Designing a minibinder against sarcosine oxidase subunit gamma

The chemical problem at this site is how to cover exposed hydrophobic side chains while satisfying the charged ones around them. The target, sarcosine oxidase subunit gamma from Stella, presents W38 and V39 on a helix that also carries D34, E35 and R37, with D73 and R82 on nearby loops. All structures and binding effects here are computed, not measured.

Target sequence: MSIRIEARDLRIAEAPACRRLLLRARADDAVFADEVRWVFGIRPPALPCTATENEHARCLWLDPTCWLVESGDREAELAFQRLAPIEVTDARLVLTVEGRRARDLLAVGTGIDLHPAAFPPGRVVRTLFGRLGATLYLADAAPLLVAPLFHLHVDRAAERWLADWLAAAVRGLDL

Starting binder: SPEEEQNERYYQEFLEFLERYAERYPDLPGLDEMIEAVIRAIEESGNKSLEFIPKMFRKMLAALLAQ

Predicted structure:
């Protein structure tokens, strides 16, 4: 089963494959910051509810002691033995939701204020999406922010429900 | 070149990191030898880029910890 929806001003697809690790550390832990930088080539974000991203990796702040690292390097290496990372590559379903109607679609599922003033590029929020626990990230995209690019993370076990929900929501918005 | 200067600064920061890393884990067997091997591999390759240095470090650290 593979989620893909193409509609006017809206594209939904599974995000490109990458390695995903959950890390537990405090933000002021210098070992954590050093190891994320030198193992994954990226600095963790300095502010709560934000992410950092470069060509090779992305690091999301999920809560005061929980971080998600997404890496384009697919080599399976369980570095951070002292930080006890949790491999979640196959346990998370991550969708891109992109286009001028992306906020309209997502607003059907979440009570989070998605207006650009309240949810700027780079923002990361844990929320309910329908009845699902979810993480929502607005990519700090490229040169133009005309068409926002969201990442929606849910448990992969919810894939069938989410696919049905999204199809219904797209029909309800007459897209 | 600006890219070579940036990579060299990046590598110097990595060397400083390696010193801190060794200080944090003074009882980790084989760490000094691994650090020497990482430095040697980077210098032999001539590649000090943002992509290569962490990849090399990650690879050698994983091998050390698997022993």
């Amino acid at each position: 089963m593979s989620i893909r929806i193409e509609a006017r001003d809206l594209r939904i697809a599974e995000a490109p494959a990458c390695r995903r690790l959950l890390l537990r550390a405090r933000a002021d832990d210098a070992v954590f910051a050093d190891e994320v930088r030198w193992v994954f080539g990226i600095r963790p974000p300095a502010l709560p509810c934000t992410a950092t991203e470069n060509e090779h990796a992305r690091c999301l702040w999920l809560d005061p002691t929980c971080w998600l690292v997404e890496s384009g390097d697919r080599e399976a290496e369980l570095a951070f033995q002292r930080l006890a990372p949790i491999e979640v590559t196959d346990a998370r379903l991550v969708l891109t939701v992109e286009g001028r109607r992306a906020r309209d679609l997502l607003a059907v599922g979440t009570g989070i204020d998605l207006h650009p003033a309240a949810f700027p590029p780079g923002r990361v929020v844990r929320t309910l999406f329908g009845r699902l626990g979810a993480t929502l990230y607005l990519a700090d995209a490229a040169p133009l922010l005309v068409a926002p690019l969201f990442h929606l993370h849910v448990d992969r076990a919810a894939e069938r429900w989410l696919a049905d929900w999204l199809a219904a929501a797209v029909r309800g918005l007459d897209l | 070149s600006p890219e070579e200067e940036q990579n060299e600064r990046y590598y110097q920061e990595f060397l400083e990191f390696l010193e801190r890393y060794a200080e944090r884990y003074p009882d980790l067997p084989g760490l000094d030898e691994m650090i020497e091997a990482v430095i040697r591999a980077i210098e032999e390759s001539g590649n000090k880029s943002l992509e290569f240095i962490p990849k090399m470090f990650r690879k050698m650290l994983a091998a050390l910890l698997a022993q």

The 67-residue binder engages mainly through helices 1 and 3. Each mutant is compared with the parent sequence, meaning the best design so far.

The first mutant combines E13V and R58H. In helix 1, the binder's E13 forms a salt bridge with target R37 and leans on W38. In helix 3, R58 pairs with target D73, touches V39 and hydrogen bonds to its backbone. The combination is predicted to be strongly deleterious. No reliable pose emerges, so there are no new contacts to inspect. Valine is uncharged and histidine is short and mostly neutral, so lost charge pairing at either position could be responsible.

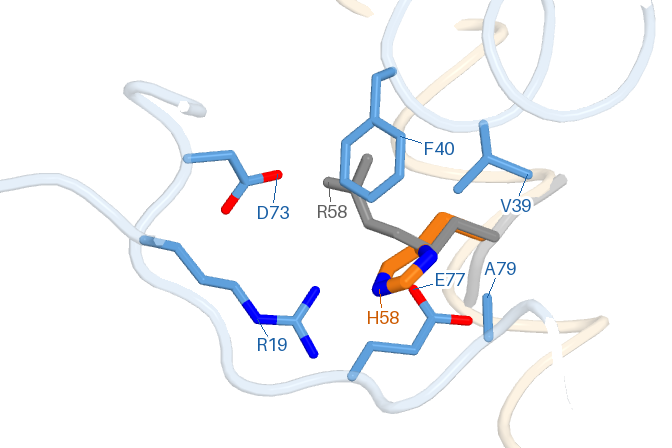
R58H laid onto the parent's pose near target V39, F40 and D73, with the old side chain gray, the new one orange and target residues blue. The close-ups each come from a single predicted structure, whose polar contacts are dashed; the text goes by what most predictions agree on, which may be fewer bonds.

E13A changes the same partner of target R37, this time alongside Y21F, at a helix 1 tyrosine lying against target R82. This mutant ranks far worse, and the model cannot place it with confidence. Both mutants lacking E13 suffer, which suggests that its carboxylate matters, but the missing tyrosine hydroxyl could also contribute.

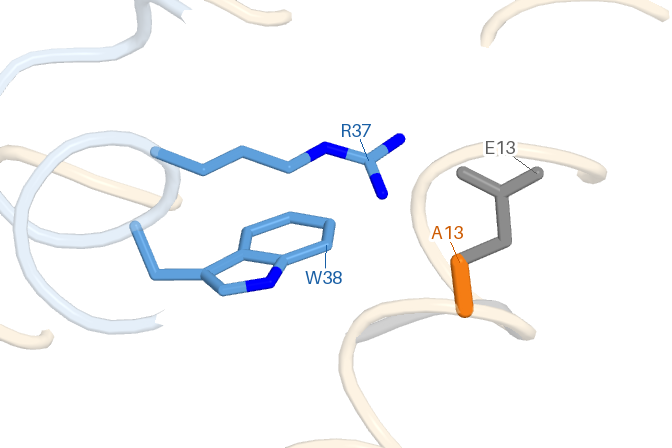
E13A overlaid on the parent's pose, with target R37 and W38.

R20F replaces a helix 1 arginine paired with target D34, while K55Q alters a helix 3 lysine that only grazes target D73. Together they are expected to hurt badly, leaving the binding pose uncertain. Each removes a positive charge near an aspartate, a plausible cost on this acidic surface.

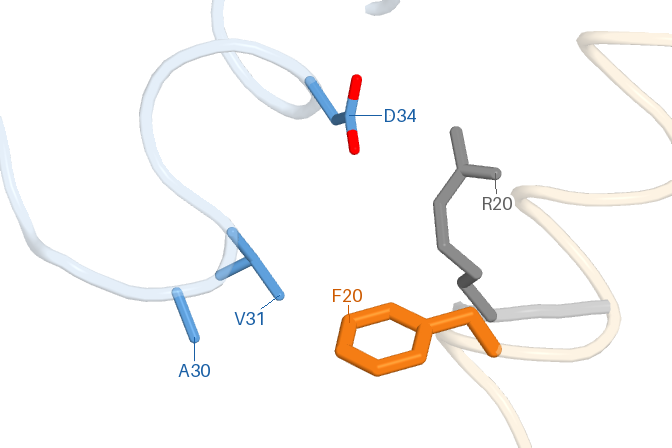
R20F beside target A30, V31 and D34.

Next come R24K and P54R. The binder's R24, in helix 1, contacts target V31 and pairs with D34, while P54, in helix 3, rests on target V39 and G41. The pair is predicted to be highly beneficial and becomes the parent sequence. K24 stays on V31 but now pairs with D29. R54 lies along W38, F40 and G41, hydrogen bonds to the V39 backbone and forms a salt bridge with D73. Elsewhere, binder F17, L28 and L50 pick up target E35, R82 and W38 respectively, while Y10 leaves W38.

Arginine offers a long stem for packing and a charged tip that donates hydrogen bonds, whereas proline has no donor at all. That makes P54R an attractive explanation, although this mutant cannot separate it from R24K.

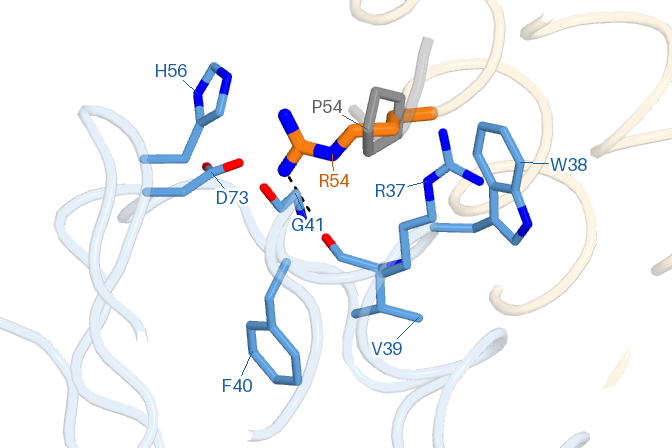
P54R with target W38, V39, F40, G41 and D73.

F57Y adds a hydroxyl to a helix 3 ring that sits against target E35, W38 and V39. The mutant ranks far below its parent. Y57 still touches W38 and V39 but loses E35, and binder R58 slips off V39. These modest changes hardly explain so large a drop; perhaps the hydroxyl is costly to bury without a good partner.

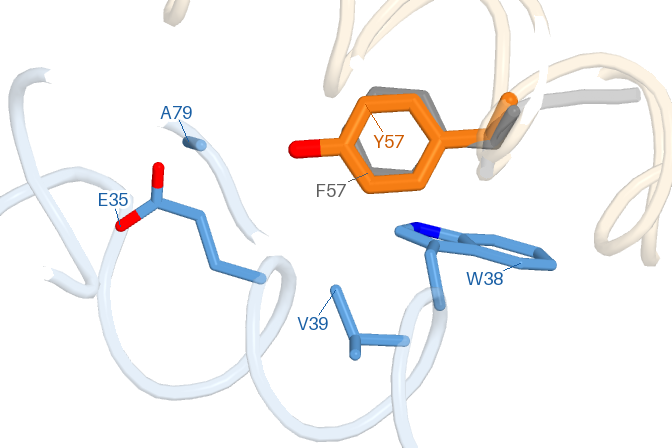
F57Y among target E35, W38, V39 and A79.

L50M and R54N both fall in helix 3, where L50 touches target W38 and R54 links the W38 to G41 stretch with D73. The prediction is that they are very harmful, and no dependable pose is found. Asparagine can hydrogen bond but lacks arginine's reach and charge, which seems the likelier cause, though methionine may share the blame.

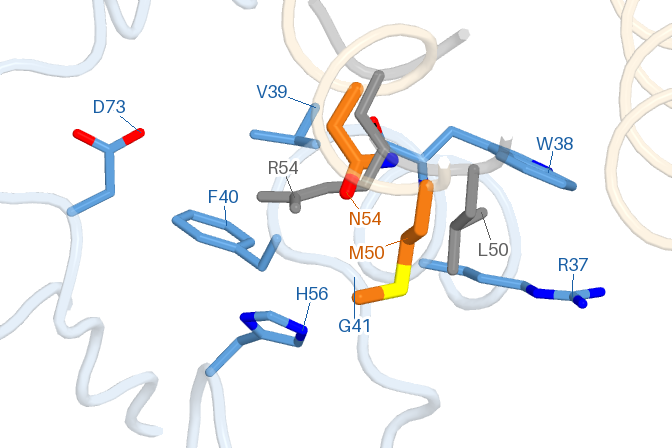
R54N and L50M, with target W38, V39, G41 and D73.

In helix 1, Y10D replaces a tyrosine that just brushes target R37 and W38, and Y21R replaces one resting on target E35. This combination is predicted to be strongly deleterious. Yet both new residues form salt bridges, D10 with R37 and R21 with E35. Meanwhile, binder L28 loses R82 and F57 loses E35. Exposed salt bridges compete with water, and these may not repay the removal of aromatic side chains.

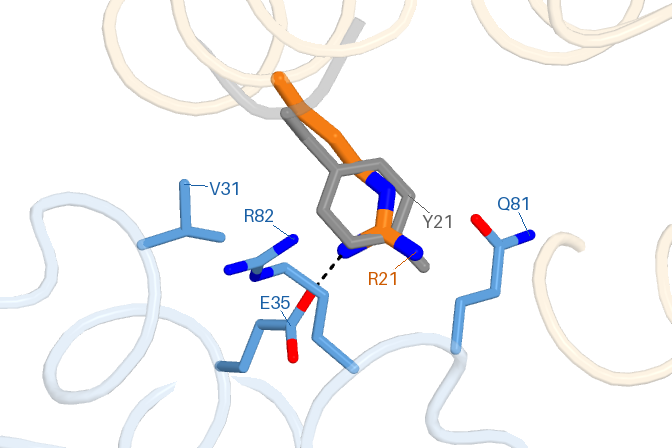
Y21R near target V31, E35, Q81 and R82.

K24R restores arginine at the position contacting target D29 and V31, and comes with L50P, at the leucine on target W38. The mutant ranks worse. R24 keeps the lysine's partners, but P50 makes no lasting contact. Binder R54 loses its hydrogen bond to the V39 backbone and F57 loses E35, while Y10 returns to W38. Proline is the more natural suspect, since it gives up packing and may distort helix 3.

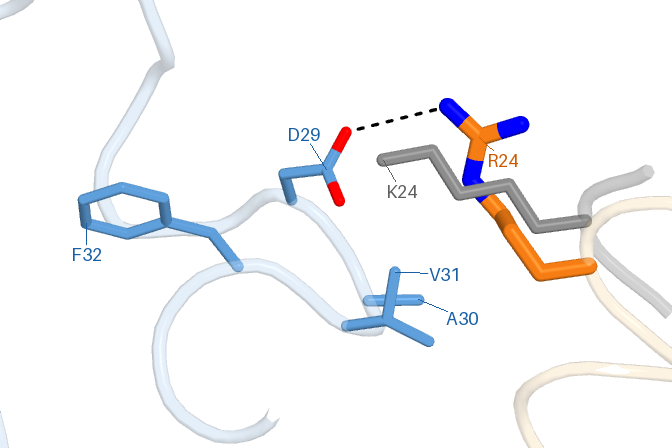
K24R with target D29, A30, V31 and F32.

K24M changes that same partner of D29 and V31, while L28K changes a binder loop residue lying against target R82. These substitutions are expected to hurt considerably. M24 touches V31 and R82 but cannot form the D29 salt bridge, K28 finds no stable partner, and F57 again loses E35. The mutant removes a positive charge beside an aspartate and adds one near an arginine, and either could be costly.

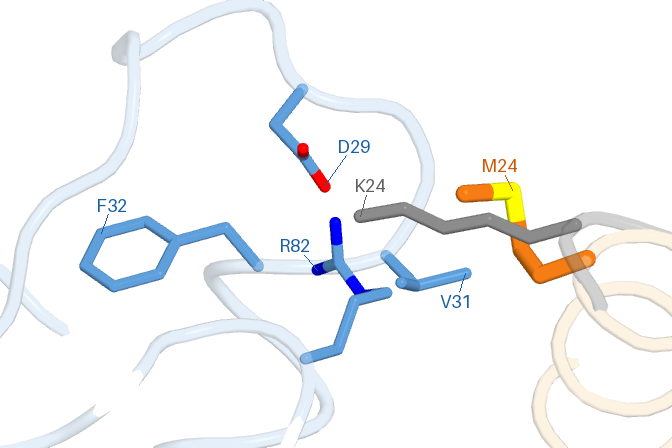
K24M beside target D29, V31, F32 and R82.

R58K on its own shortens the helix 3 residue that touches target V39 and pairs with D73. It is predicted to be neutral, and the parent sequence stays. K58 keeps the salt bridge but not the V39 contact, so positive charge appears sufficient here. Binder R54 also loses F40 and F57 loses E35, a warning against blaming that F57 contact for the earlier drops.

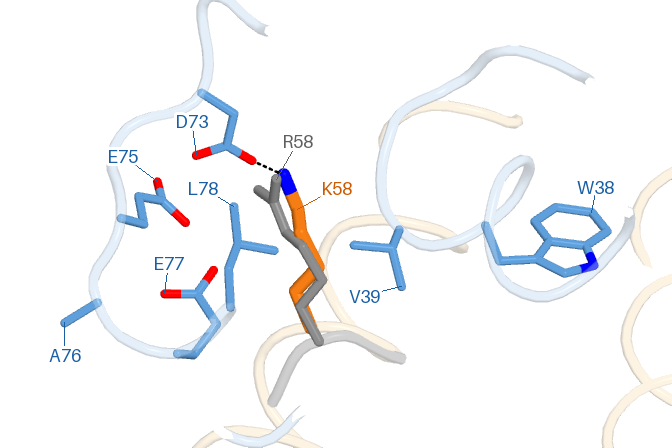
R58K with target V39, D73, E75 and A76.

L50F puts an aromatic ring in place of the leucine on target W38. The substitution is predicted to be helpful and is carried forward. F50 covers R37 and G41 as well as W38, and the neighboring binder residue E51 gains a hydrogen bond to target H56. The broad, flat ring probably covers this patch more completely than leucine does.

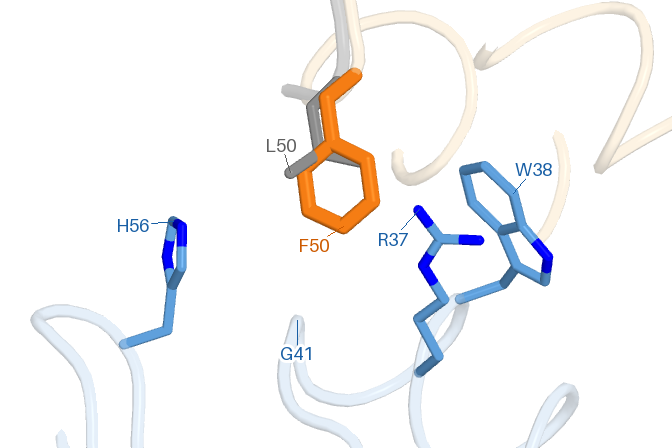
L50F with target R37, W38, G41 and H56.

E51L and F57K alter two helix 3 residues, the glutamate bonded to target H56 and the ring against target E35, W38 and V39. The result ranks far worse, with no trustworthy pose. Leucine cannot make the hydrogen bond, and lysine brings charge into a largely nonpolar contact. The latter fits the idea from F57Y that position 57 dislikes polar groups, though the effects here are confounded.

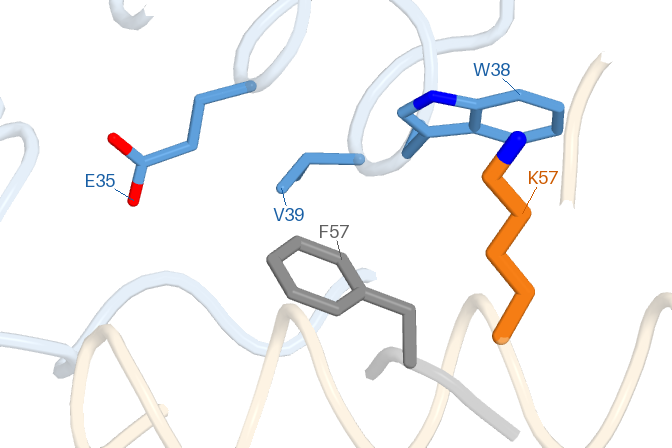
F57K superimposed on the parent's pose, with target E35, W38 and V39.

R54A trims away the arginine that lies on target W38 and G41, bonds to the V39 backbone and pairs with D73. This single substitution is predicted to be severely harmful, and the pose becomes unreliable. Here the importance of R54 is tested directly. Alanine suits a helix well, so the loss probably reflects the missing side-chain interactions, consistent with the mutant containing R54N.

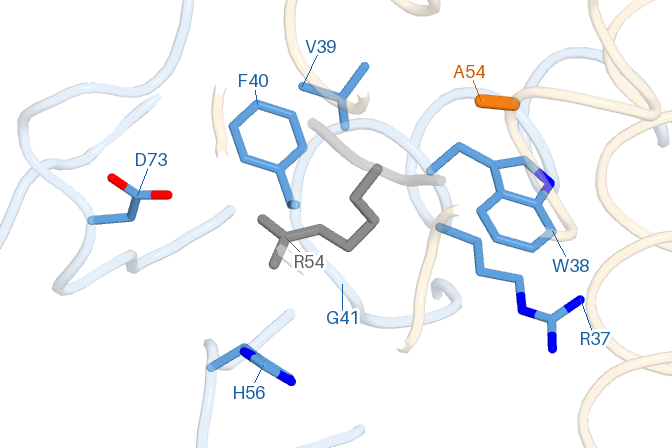
R54A placed on the parent's pose, with target W38, V39, G41 and D73.

L61V shortens a helix 3 leucine that makes only glancing contact with target V39. It is predicted to be harmless but no improvement, so leucine stays. V61 touches A79, and binder K24 and Y25 gain polar contacts with E35, while L28 loses R82 and F57 loses E35. The gains and losses may simply cancel.

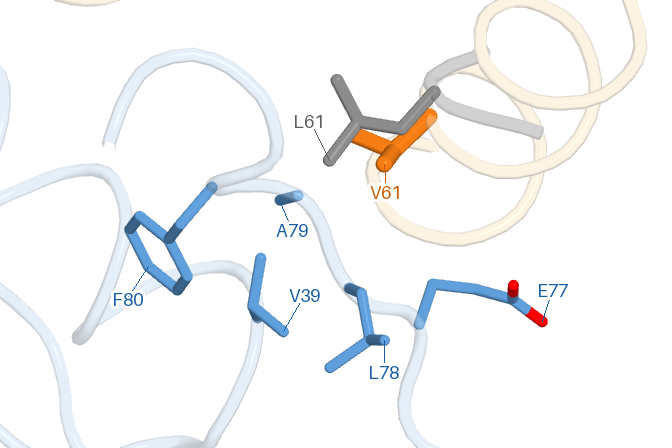
L61V near target V39, L78, A79 and F80.

R58K returns, now with A62I. The binder's R58 touches target V39 and pairs with D73, while A62, one turn along helix 3, has no consistent target contact. This mutant ranks better and becomes the parent sequence. I62 reaches E75, L78 and A79. K58 lies against V39, E75, A76 and A79 and pairs with both D73 and E75. Binder Y21 also gains hydrogen bonds to E35 and R82, and R54 gains packing on V39. Since R58K was neutral in an earlier parent, the added hydrophobic surface of isoleucine is a likely contributor, but A62I is never tested alone and the two may cooperate.

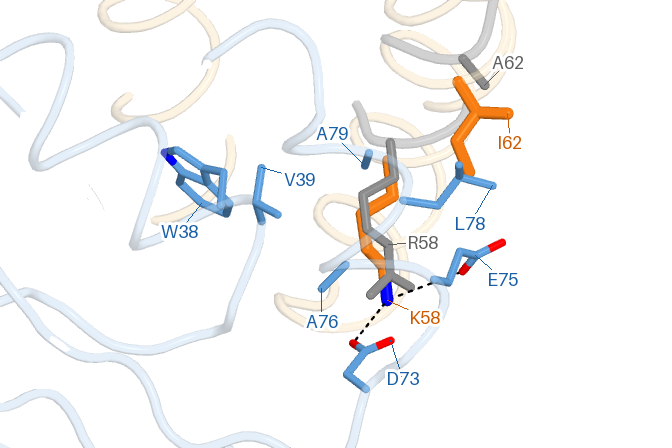
R58K and A62I with target D73, E75, A76, L78 and A79.

The best design overall carries R24K, L50F, P54R, R58K and A62I. It ranks far better than the start and has a confidently predicted interface.

Final binder: SPEEEQNERYYQEFLEFLERYAEKYPDLPGLDEMIEAVIRAIEESGNKSFEFIRKMFKKMLIALLAQ

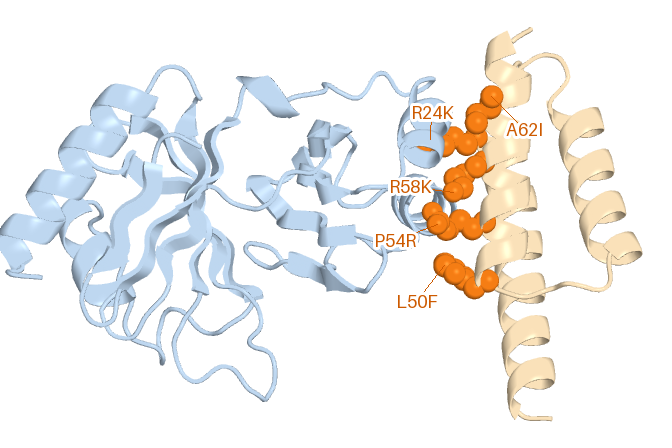
The final complex, with the target pale blue, the binder pale orange and the side chains that differ from the start as orange spheres.

The predictions favor a nonpolar cover for target W38 from binder F14, F17, F50, I53 and F57, with F57 also covering V39. Phenylalanine is preferred to leucine at 50 and to tyrosine at 57. Farther along helix 3, L61, I62 and L65 extend the packing to the target's L78 and A79 patch, and valine is tolerated at 61.

Around that core, the predictions favor arginine at 54, reaching both the target's V39 backbone and D73, and lysine or arginine at 58, also facing D73. With less certainty, because the substitutions came in pairs, they favor a positive residue at 24 for target D29, glutamate at 13 for R37, glutamate at 51 for H56, and tyrosine at 21 between E35 and R82. The changes to avoid are shortening R54, adding polarity at 57 and, more tentatively, putting proline at 50 or trading aromatic side chains for exposed salt bridges.